# Fitting a nanobody to a GNAT-family N-acetylglutamate synthase

The surface this nanobody covered had three parts: a helical stretch rich in acidic side chains, a set of strands with mixed polar and hydrophobic character, and loops studded with aromatic rings. It belongs to a GNAT-family N-acetylglutamate synthase from Lishizhenia, and the sequence used may be a single domain of that protein.

Target: MNLKNVLFFEAKHIGKPGMIREFHVKDTTPLLELFDANTPKYFHPEEKEDLKHYLENEVENYFVYTFENGLVAAGGINYKPEEHTAILSWDIVHPEFQGKGIGSELVKHRLHFIAQQRIYSRCIVRTSQLVYPFYLKHNFKLISKHPDFWAKGYDMYYMKLIFES

Starting nanobody: QVQLQESGGGLVQAGGSLRLSCAASGSVFRIYAMGWYRQAPGKQRELVAHSTRGGSTHYADSVKGRFTISRDNAKNTVYLQMNSLKPEDTAVYYCNAERERRGFGKVPYWGQGTQVTVSS

In silico complex, binder last:
């Protein structure tokens, strides 16, 4: 039994299945609420302005995960084509929905989307000292640690995945 | 977009001090990591000092103990205090701002540079 079938079976038992779709401007307020629900544990409050700016000005591909009429997770991709590099951007999962495979589904979706473009040799993510083990499970390697990068007490862990040709 | 204006360069004798300033405008200053780079003729631009948004600092080995980066968020200004200057510190000094964001790569912004000349 593959992971996709297991997730579909579980979603069917608690309502309609979860769905990944593209971000729309109407999602901005629910996304800011997702940010707040993860703050201060995963984000410093000052970073809310960074998310607002990102959603207004920097989105290239941004995906939301919906479940039972609610937005419960999100994550996107930004690109540096001249460096053959894709970047996983602004991964957020509502605390009540963490540990249920939703984050993994979003990462897999985005890695597939990147690979289909056949432009990028690597994917990076800039994550935190708390979240990096999640990306290790998705074959990202930890490259460097940067203390107080996002804010005091909020370190950046730079991670990279090399696509096999 | 952020615009950066350096000042405070000039001619100084070896052993002397200078304080460089970099005024930022056009954007919210505190969202940027700030740094100082330098470039001597015929050499590559090199990092001198860097400050993250969170206040961590990093210095090139050649300037540790002599140079100090600091920032004043109220004045939208970053400083480089340069003490015990040596002729090898002669270069054009550039202010740098990078928007450190969780999902987007760095977009570096550069000032126009200010000349520092240290005479022996």

All structures and binding outcomes here were computed, not measured. Numbering is sequential along each chain and follows no antibody scheme.

In the starting model, binder Arg30, Arg53, Arg101 and Arg102 formed salt bridges with target Glu46, Asp50, Glu58 and Glu47, respectively. The binder's CDR2 loop lay against target Pro147 to Phe149, while CDR3 reached the strands. Each new design was made from, and compared with, the best one so far, called the working design.

## 1. T52K/R101F/K106Y

For T52K/R101F/K106Y, the predicted call was worse than the start. Binder Thr52 had hydrogen-bonded to the backbone of target Asp148, and binder Arg101 had paired with target Glu58, a salt bridge phenylalanine cannot make. Binder Lys106 had no steady partner. The variant could not be placed reliably, so its new contacts were unknown.

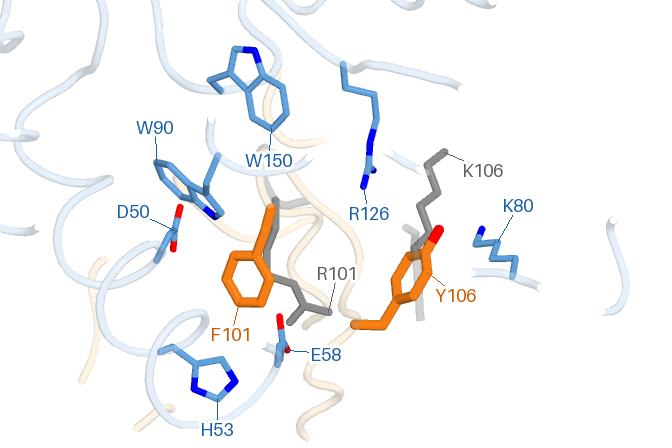
R101F and K106Y near target Asp50, Glu58 and Trp150, with old side chains in gray, new ones in orange and target residues in blue. In every panel, a dashed line is a polar contact in that particular model; some don't hold up in repeat predictions, and the text doesn't count them.

## 2. Y32N

Assessed against the target, Y32N was predicted to bind far more strongly than the start. Neither side chain at this CDR1 position held a steady contact, so direct interactions did not explain the gain.

The pose shifted, bringing binder Val28 against target His44 and Glu46, and binder Phe29 against that same glutamate. Binder Arg30 and Arg53 lost their salt bridges, and Thr52 its hydrogen bond. This became the working design.

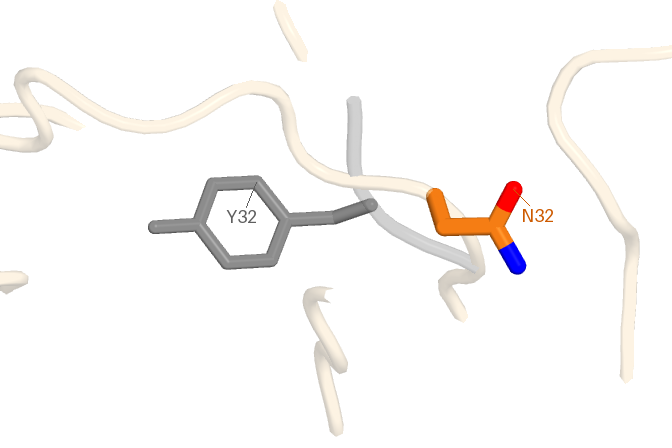
Y32N, with the old binder laid onto the new pose and no target residue close enough to draw.

## 3. R102K/G103N

In silico, the affinity of R102K/G103N fell far below that of the working design. Binder Arg102 had nestled against target Phe43, Trp90 and Trp150 while pairing with Glu47, and binder Gly103 had just grazed the strands. No dependable pose emerged. Lysine keeps the charge but lacks arginine's flat guanidinium group, which suits aromatic surroundings, though either edit could have caused the drop.

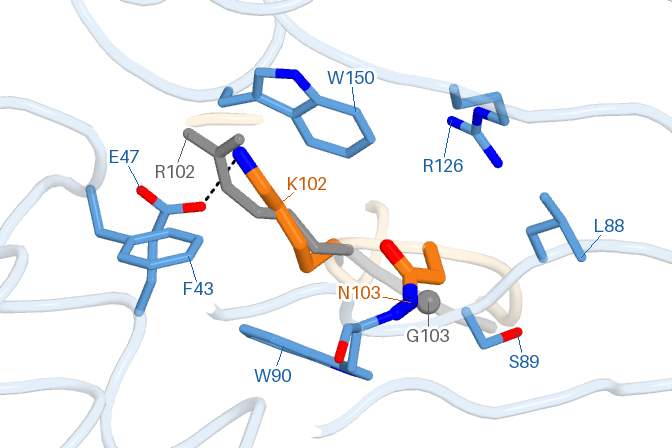
R102K and G103N among target Phe43, Glu47, Trp90 and Trp150.

## 4. F29S/G103P/V107I

F29S/G103P/V107I was a predicted gain for binding. Where glycine had made only glancing contact, binder Pro103 rested on target Tyr54, Asn78 and Ser89, and its backbone hydrogen-bonded to target Arg126. Proline may have filled space while stiffening CDR3.

Binder Ser29 replaced phenylalanine's packing with a hydrogen bond to target Glu46, while binder Ile107 held no steady contact. The pose shifted again, and binder Arg30 paired with target Asp50. The edits were carried forward together, their separate effects unknown.

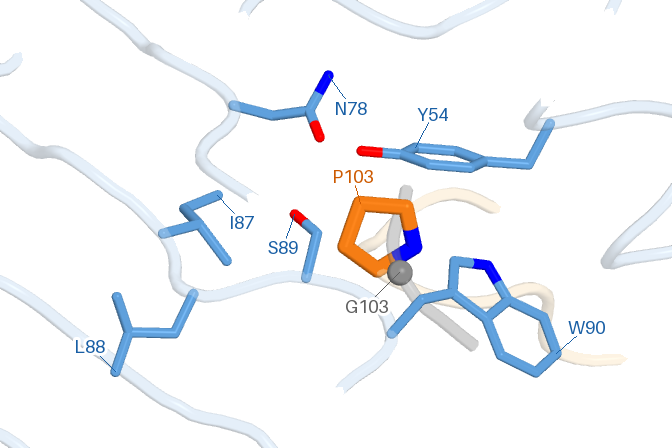
G103P beside target Tyr54, Asn78, Ile87 and Ser89.

## 5. R30K/R101Q/F104V

R30K/R101Q/F104V was predicted to weaken binding greatly. Binder Arg30 and Arg101 had formed salt bridges with target Asp50 and Glu58, and binder Phe104 had leaned on target Lys80 and Ile87. Glutamine removed a charge and valine offered less packing surface, but without a trustworthy pose the cause stayed open.

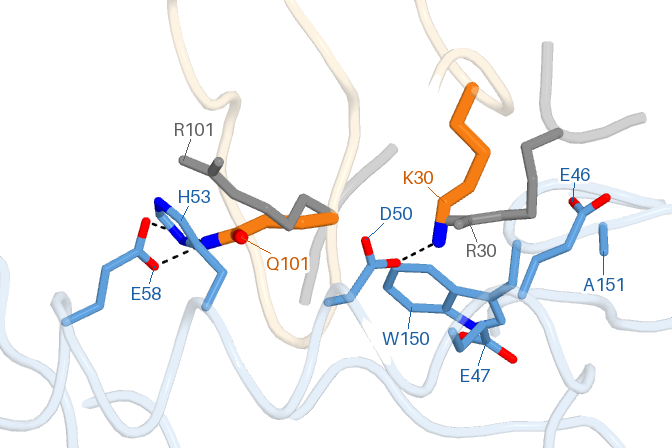
R30K and R101Q near target Glu46, Asp50 and Glu58.

## 6. R30Q/R102G

For R30Q/R102G, the computed call was far worse. The edits removed the binder charges that had paired with target Asp50 and Glu47, and glycine left no side chain to set against target Phe43, Trp90 and Trp150. Either loss could have mattered, and the variant's position on the target was uncertain.

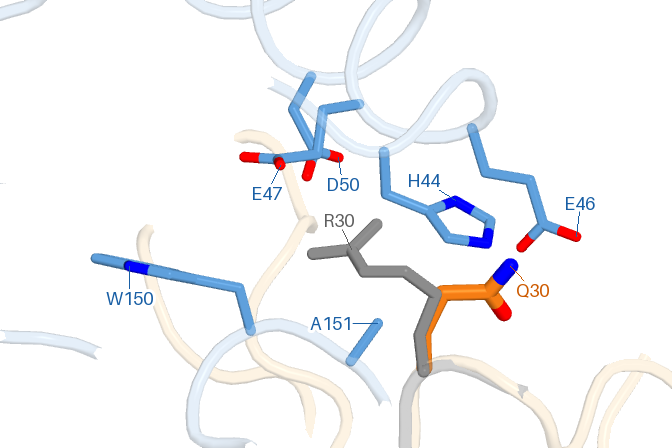
R30Q near target His44, Glu46 and Asp50, with the variant laid onto the earlier design's pose.

## 7. R30N/G54F

The R30N/G54F variant was expected to bind far less strongly than the working design. Binder Asn30 touched target Trp150 but lacked arginine's salt bridge to target Asp50 and its packing against His44 and Glu46. In CDR2, binder Gly54 had brushed target Pro147, and the bulky phenylalanine found no steady partner. A new salt bridge from binder Glu100 to target Arg126 apparently did not compensate.

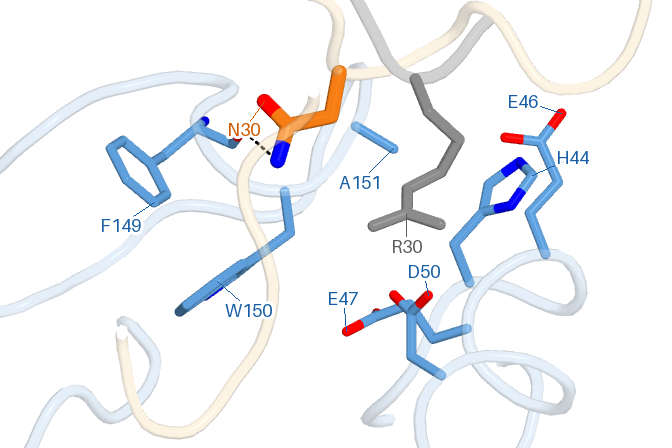
R30N beside target Glu46, Asp50 and Trp150.

## 8. R30H/R53E/R101I

In silico, affinity declined steeply with R30H/R53E/R101I. Binder His30 kept a hydrogen bond to the backbone of target Trp150 but lost the bridge to Asp50. Binder Ile101 still touched target Asp50 but could not pair with Glu58, and binder Glu53 gave up arginine's contacts with target Asp148 and Lys152. Stripping so much positive charge probably suited this acidic surface poorly.

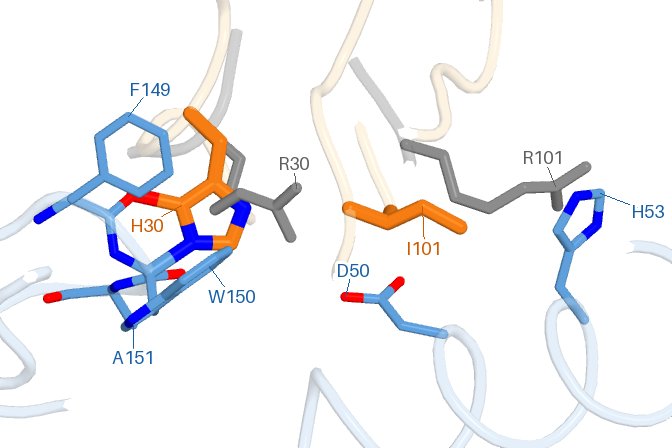
R30H and R101I near target Asp50, His53 and Trp150, with the old binder laid onto the new pose.

## 9. N32G/R101K/F104I

N32G/R101K/F104I was a predicted loss for binding. Binder Asn32 had by now settled against target Phe149, a contact glycine lost. Binder Lys101 preserved the bridge to target Glu58 but no longer lay against Asp50. Binder Ile104 kept the contacts with target Lys80 and Ile87 and added Arg126. Conserving charge and hydrophobicity was not enough in this combination.

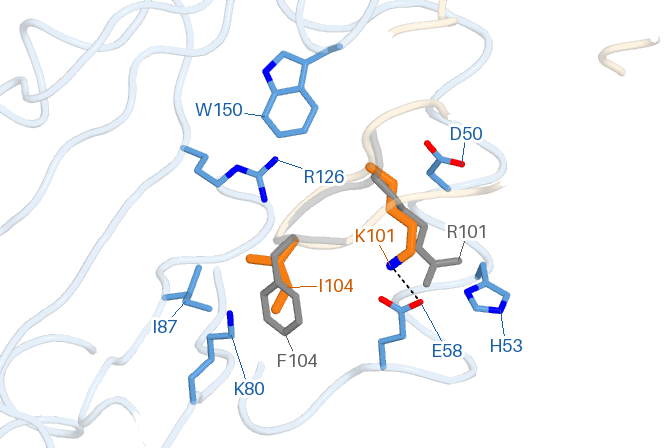
F104I and R101K with target Asp50, Glu58, Lys80 and Ile87.

## 10. R53F/G54V

R53F/G54V was predicted to weaken binding sharply. Binder position 53 traded target Asp148 and Lys152 for Phe149, and binder Val54 met target His146 where glycine had skimmed Pro147. Binder Arg30 also came away from target His44 and Glu46. The hydrophobic pair found contacts of its own, but perhaps at the expense of the fit elsewhere.

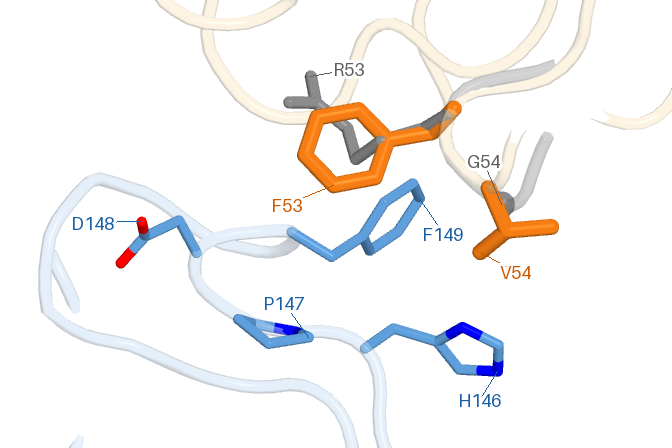
R53F and G54V along target His146 to Phe149, with the old binder laid onto the new pose.

## 11. R102W

For R102W, the predicted call was far worse. Binder Arg102 had combined packing against target Phe43, Trp90 and Trp150 with a salt bridge to Glu47, and the tryptophan variant yielded no reliable pose. This lone edit suggested that an aromatic pocket need not favor another ring: tryptophan is bulkier and offers no charge to the nearby glutamate.

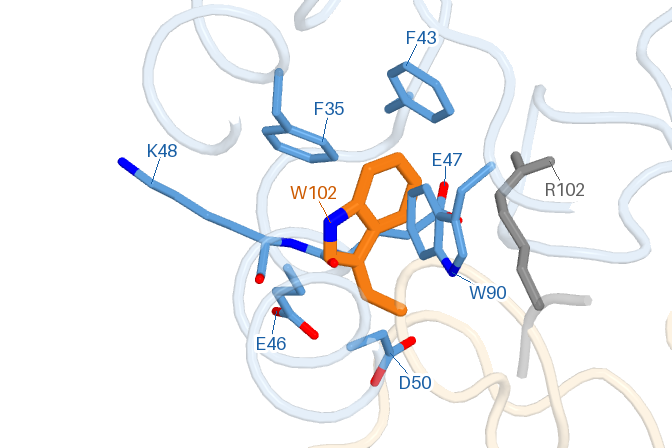
R102W near target Phe43, Glu47 and Trp90, with the variant laid onto the earlier design's pose.

## 12. E100P/F104W

The E100P/F104W variant was modelled as binding more strongly than the working design. Binder Trp104 kept phenylalanine's contacts with target Lys80 and Ile87 and spread onto Asn78, Tyr79 and Ala86. Binder Pro100 sat against target Phe149 and Trp150, as glutamate had, and binder Arg30 gained a bridge to target Glu46.

Broader coverage of the strands, a stiffer loop and less negative charge could each have helped. Both edits entered the working design.

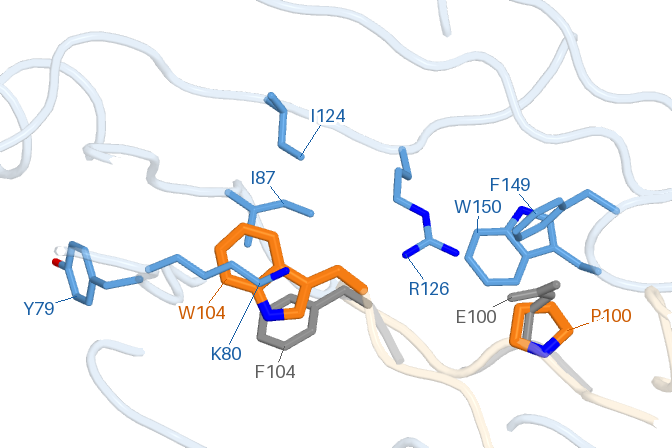
F104W and E100P against target Tyr79, Lys80, Ile87, Phe149 and Trp150.

## 13. R99I

In silico, the affinity of R99I dropped far below that of the new working design. Binder Arg99, in CDR3, had formed a salt bridge with target Asp50, whereas isoleucine made no lasting contact. Binder Trp104 also slipped off target Tyr79 and Ala86, so the arginine may have helped seat the rest of the loop.

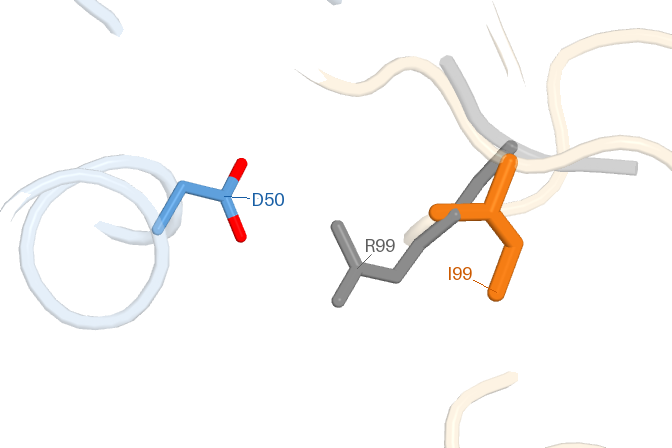
R99I beside target Asp50.

## 14. G54S

G54S was roughly binding-neutral in the prediction. Binder Ser54 rested against target Pro147, which glycine had only grazed. There seemed to be room for a small side chain but little to gain from it, and the working design kept glycine.

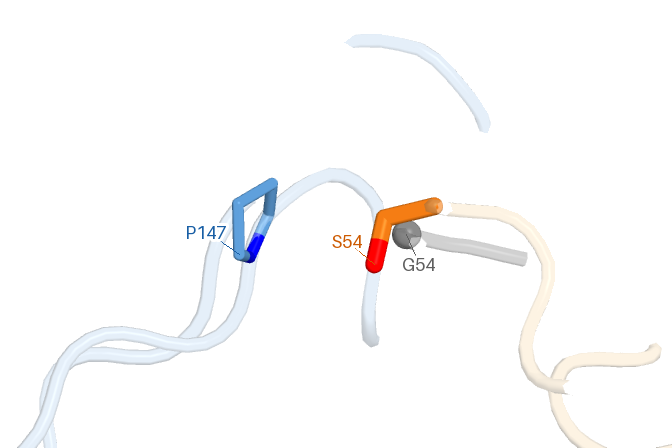
G54S beside target Pro147.

## 15. A33L/G54S/R99I

A33L/G54S/R99I was predicted to weaken binding. Binder position 33 had no steady contact before or after, and binder Ser54 again met target Pro147. As with R99I alone, the bridge to target Asp50 vanished and binder Trp104 lost part of its footing. The decline was milder this time, possibly because binder Arg101 gained a hydrogen bond and packing with target His53.

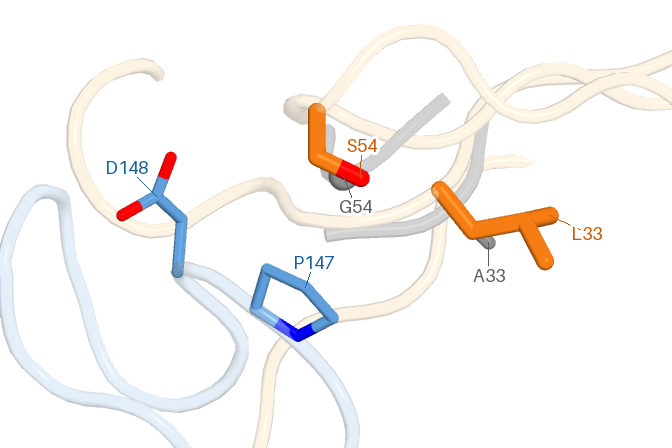
G54S and A33L, shown with target Pro147 and Asp148.

## 16. N32Y/W104G

For N32Y/W104G, the computed call was worse. Binder Gly104 gave up tryptophan's broad contact with the strands and only brushed target Arg126. Binder Tyr32 kept asparagine's contact with target Phe149 and added Asp148. Losing the large ring was a plausible cause, but tyrosine had already fared worse than asparagine at position 32, so both edits were suspect.

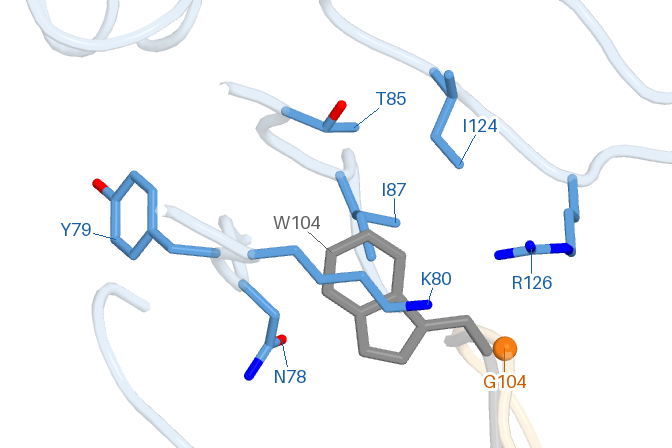
W104G near target Asn78, Tyr79, Lys80, Ile87 and Arg126.

## 17. R30K/G54S/P108E

The R30K/G54S/P108E variant was expected to bind about as strongly as the working design. Binder Lys30 kept the salt bridge to target Asp50 and exchanged the one to Glu46 for a hydrogen bond to that residue's backbone. Binder Ser54 touched target Pro147, and binder position 108 had no steady contact either way. Lysine appeared an adequate substitute here, but none of the edits was kept.

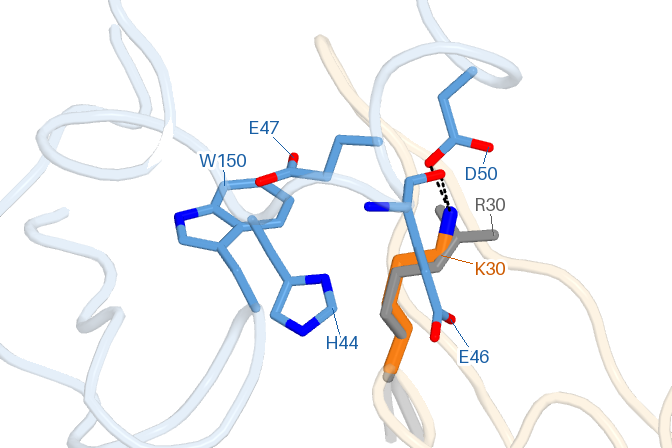
R30K beside target Glu46, Glu47 and Asp50.

## 18. R30K/A33L/P108E

In silico, the affinity of R30K/A33L/P108E was about on par with the working design, which stayed unchanged. Binder Lys30 again paired with target Asp50, while binder Leu33 and Glu108, like their predecessors, held no steady contact. Lysine's repeated tolerance hinted that the loss in design 5 owed more to R101Q or F104V, although the background sequence differed.

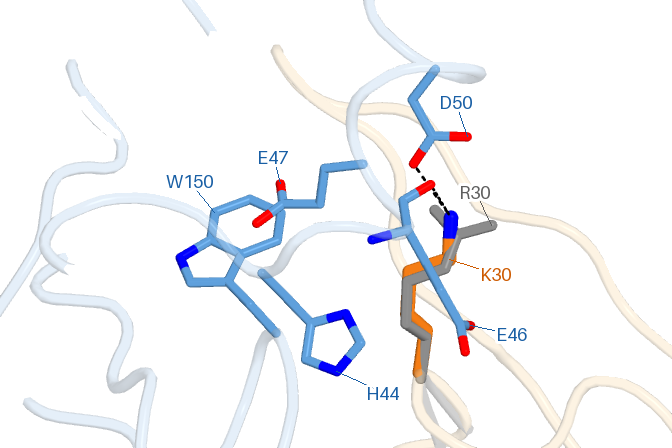
R30K with target His44, Glu46, Asp50 and Trp150.

## What the predictions favored

The best overall was design 12, carrying F29S/Y32N/E100P/G103P/F104W/V107I. It was predicted to bind far better than the start, with a confidently modelled interface.

Final nanobody: QVQLQESGGGLVQAGGSLRLSCAASGSVSRINAMGWYRQAPGKQRELVAHSTRGGSTHYADSVKGRFTISRDNAKNTVYLQMNSLKPEDTAVYYCNAERPRRPWGKIPYWGQGTQVTVSS

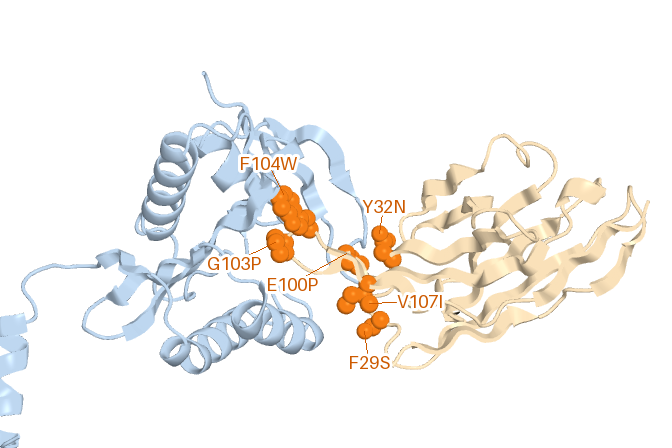
The whole final complex, with the target in pale blue, the binder in pale orange and side chains that differ from the start as orange spheres.

The predictions favored long, positive side chains facing the target's acidic helical stretch. Single edits gave the clearest support to binder Arg99, paired with target Asp50, and binder Arg102, paired with target Glu47 amid Phe43, Trp90 and Trp150. Combined edits pointed to arginine or lysine at binder position 30, near target Glu46 and Asp50, and to keeping binder Arg101 by target Glu58 and binder Arg53 by the target loop at Asp148.

Elsewhere they favored rings: binder Pro100 on target Phe149 and Trp150, and binder Pro103 and Trp104 across the strands, though none was tested alone. In CDR1, asparagine was strongly preferred to tyrosine at position 32, and Ser29 supplied a hydrogen bond. Binder positions 33 and 108 tolerated the changes tried, and position 54 accepted glycine or serine.

The predictions argued against replacing the binder's interface arginines with neutral or acidic residues. Less certainly, because other edits came along, they also argued against shrinking the side chain at 104 or adding hydrophobic bulk at 53 and 54.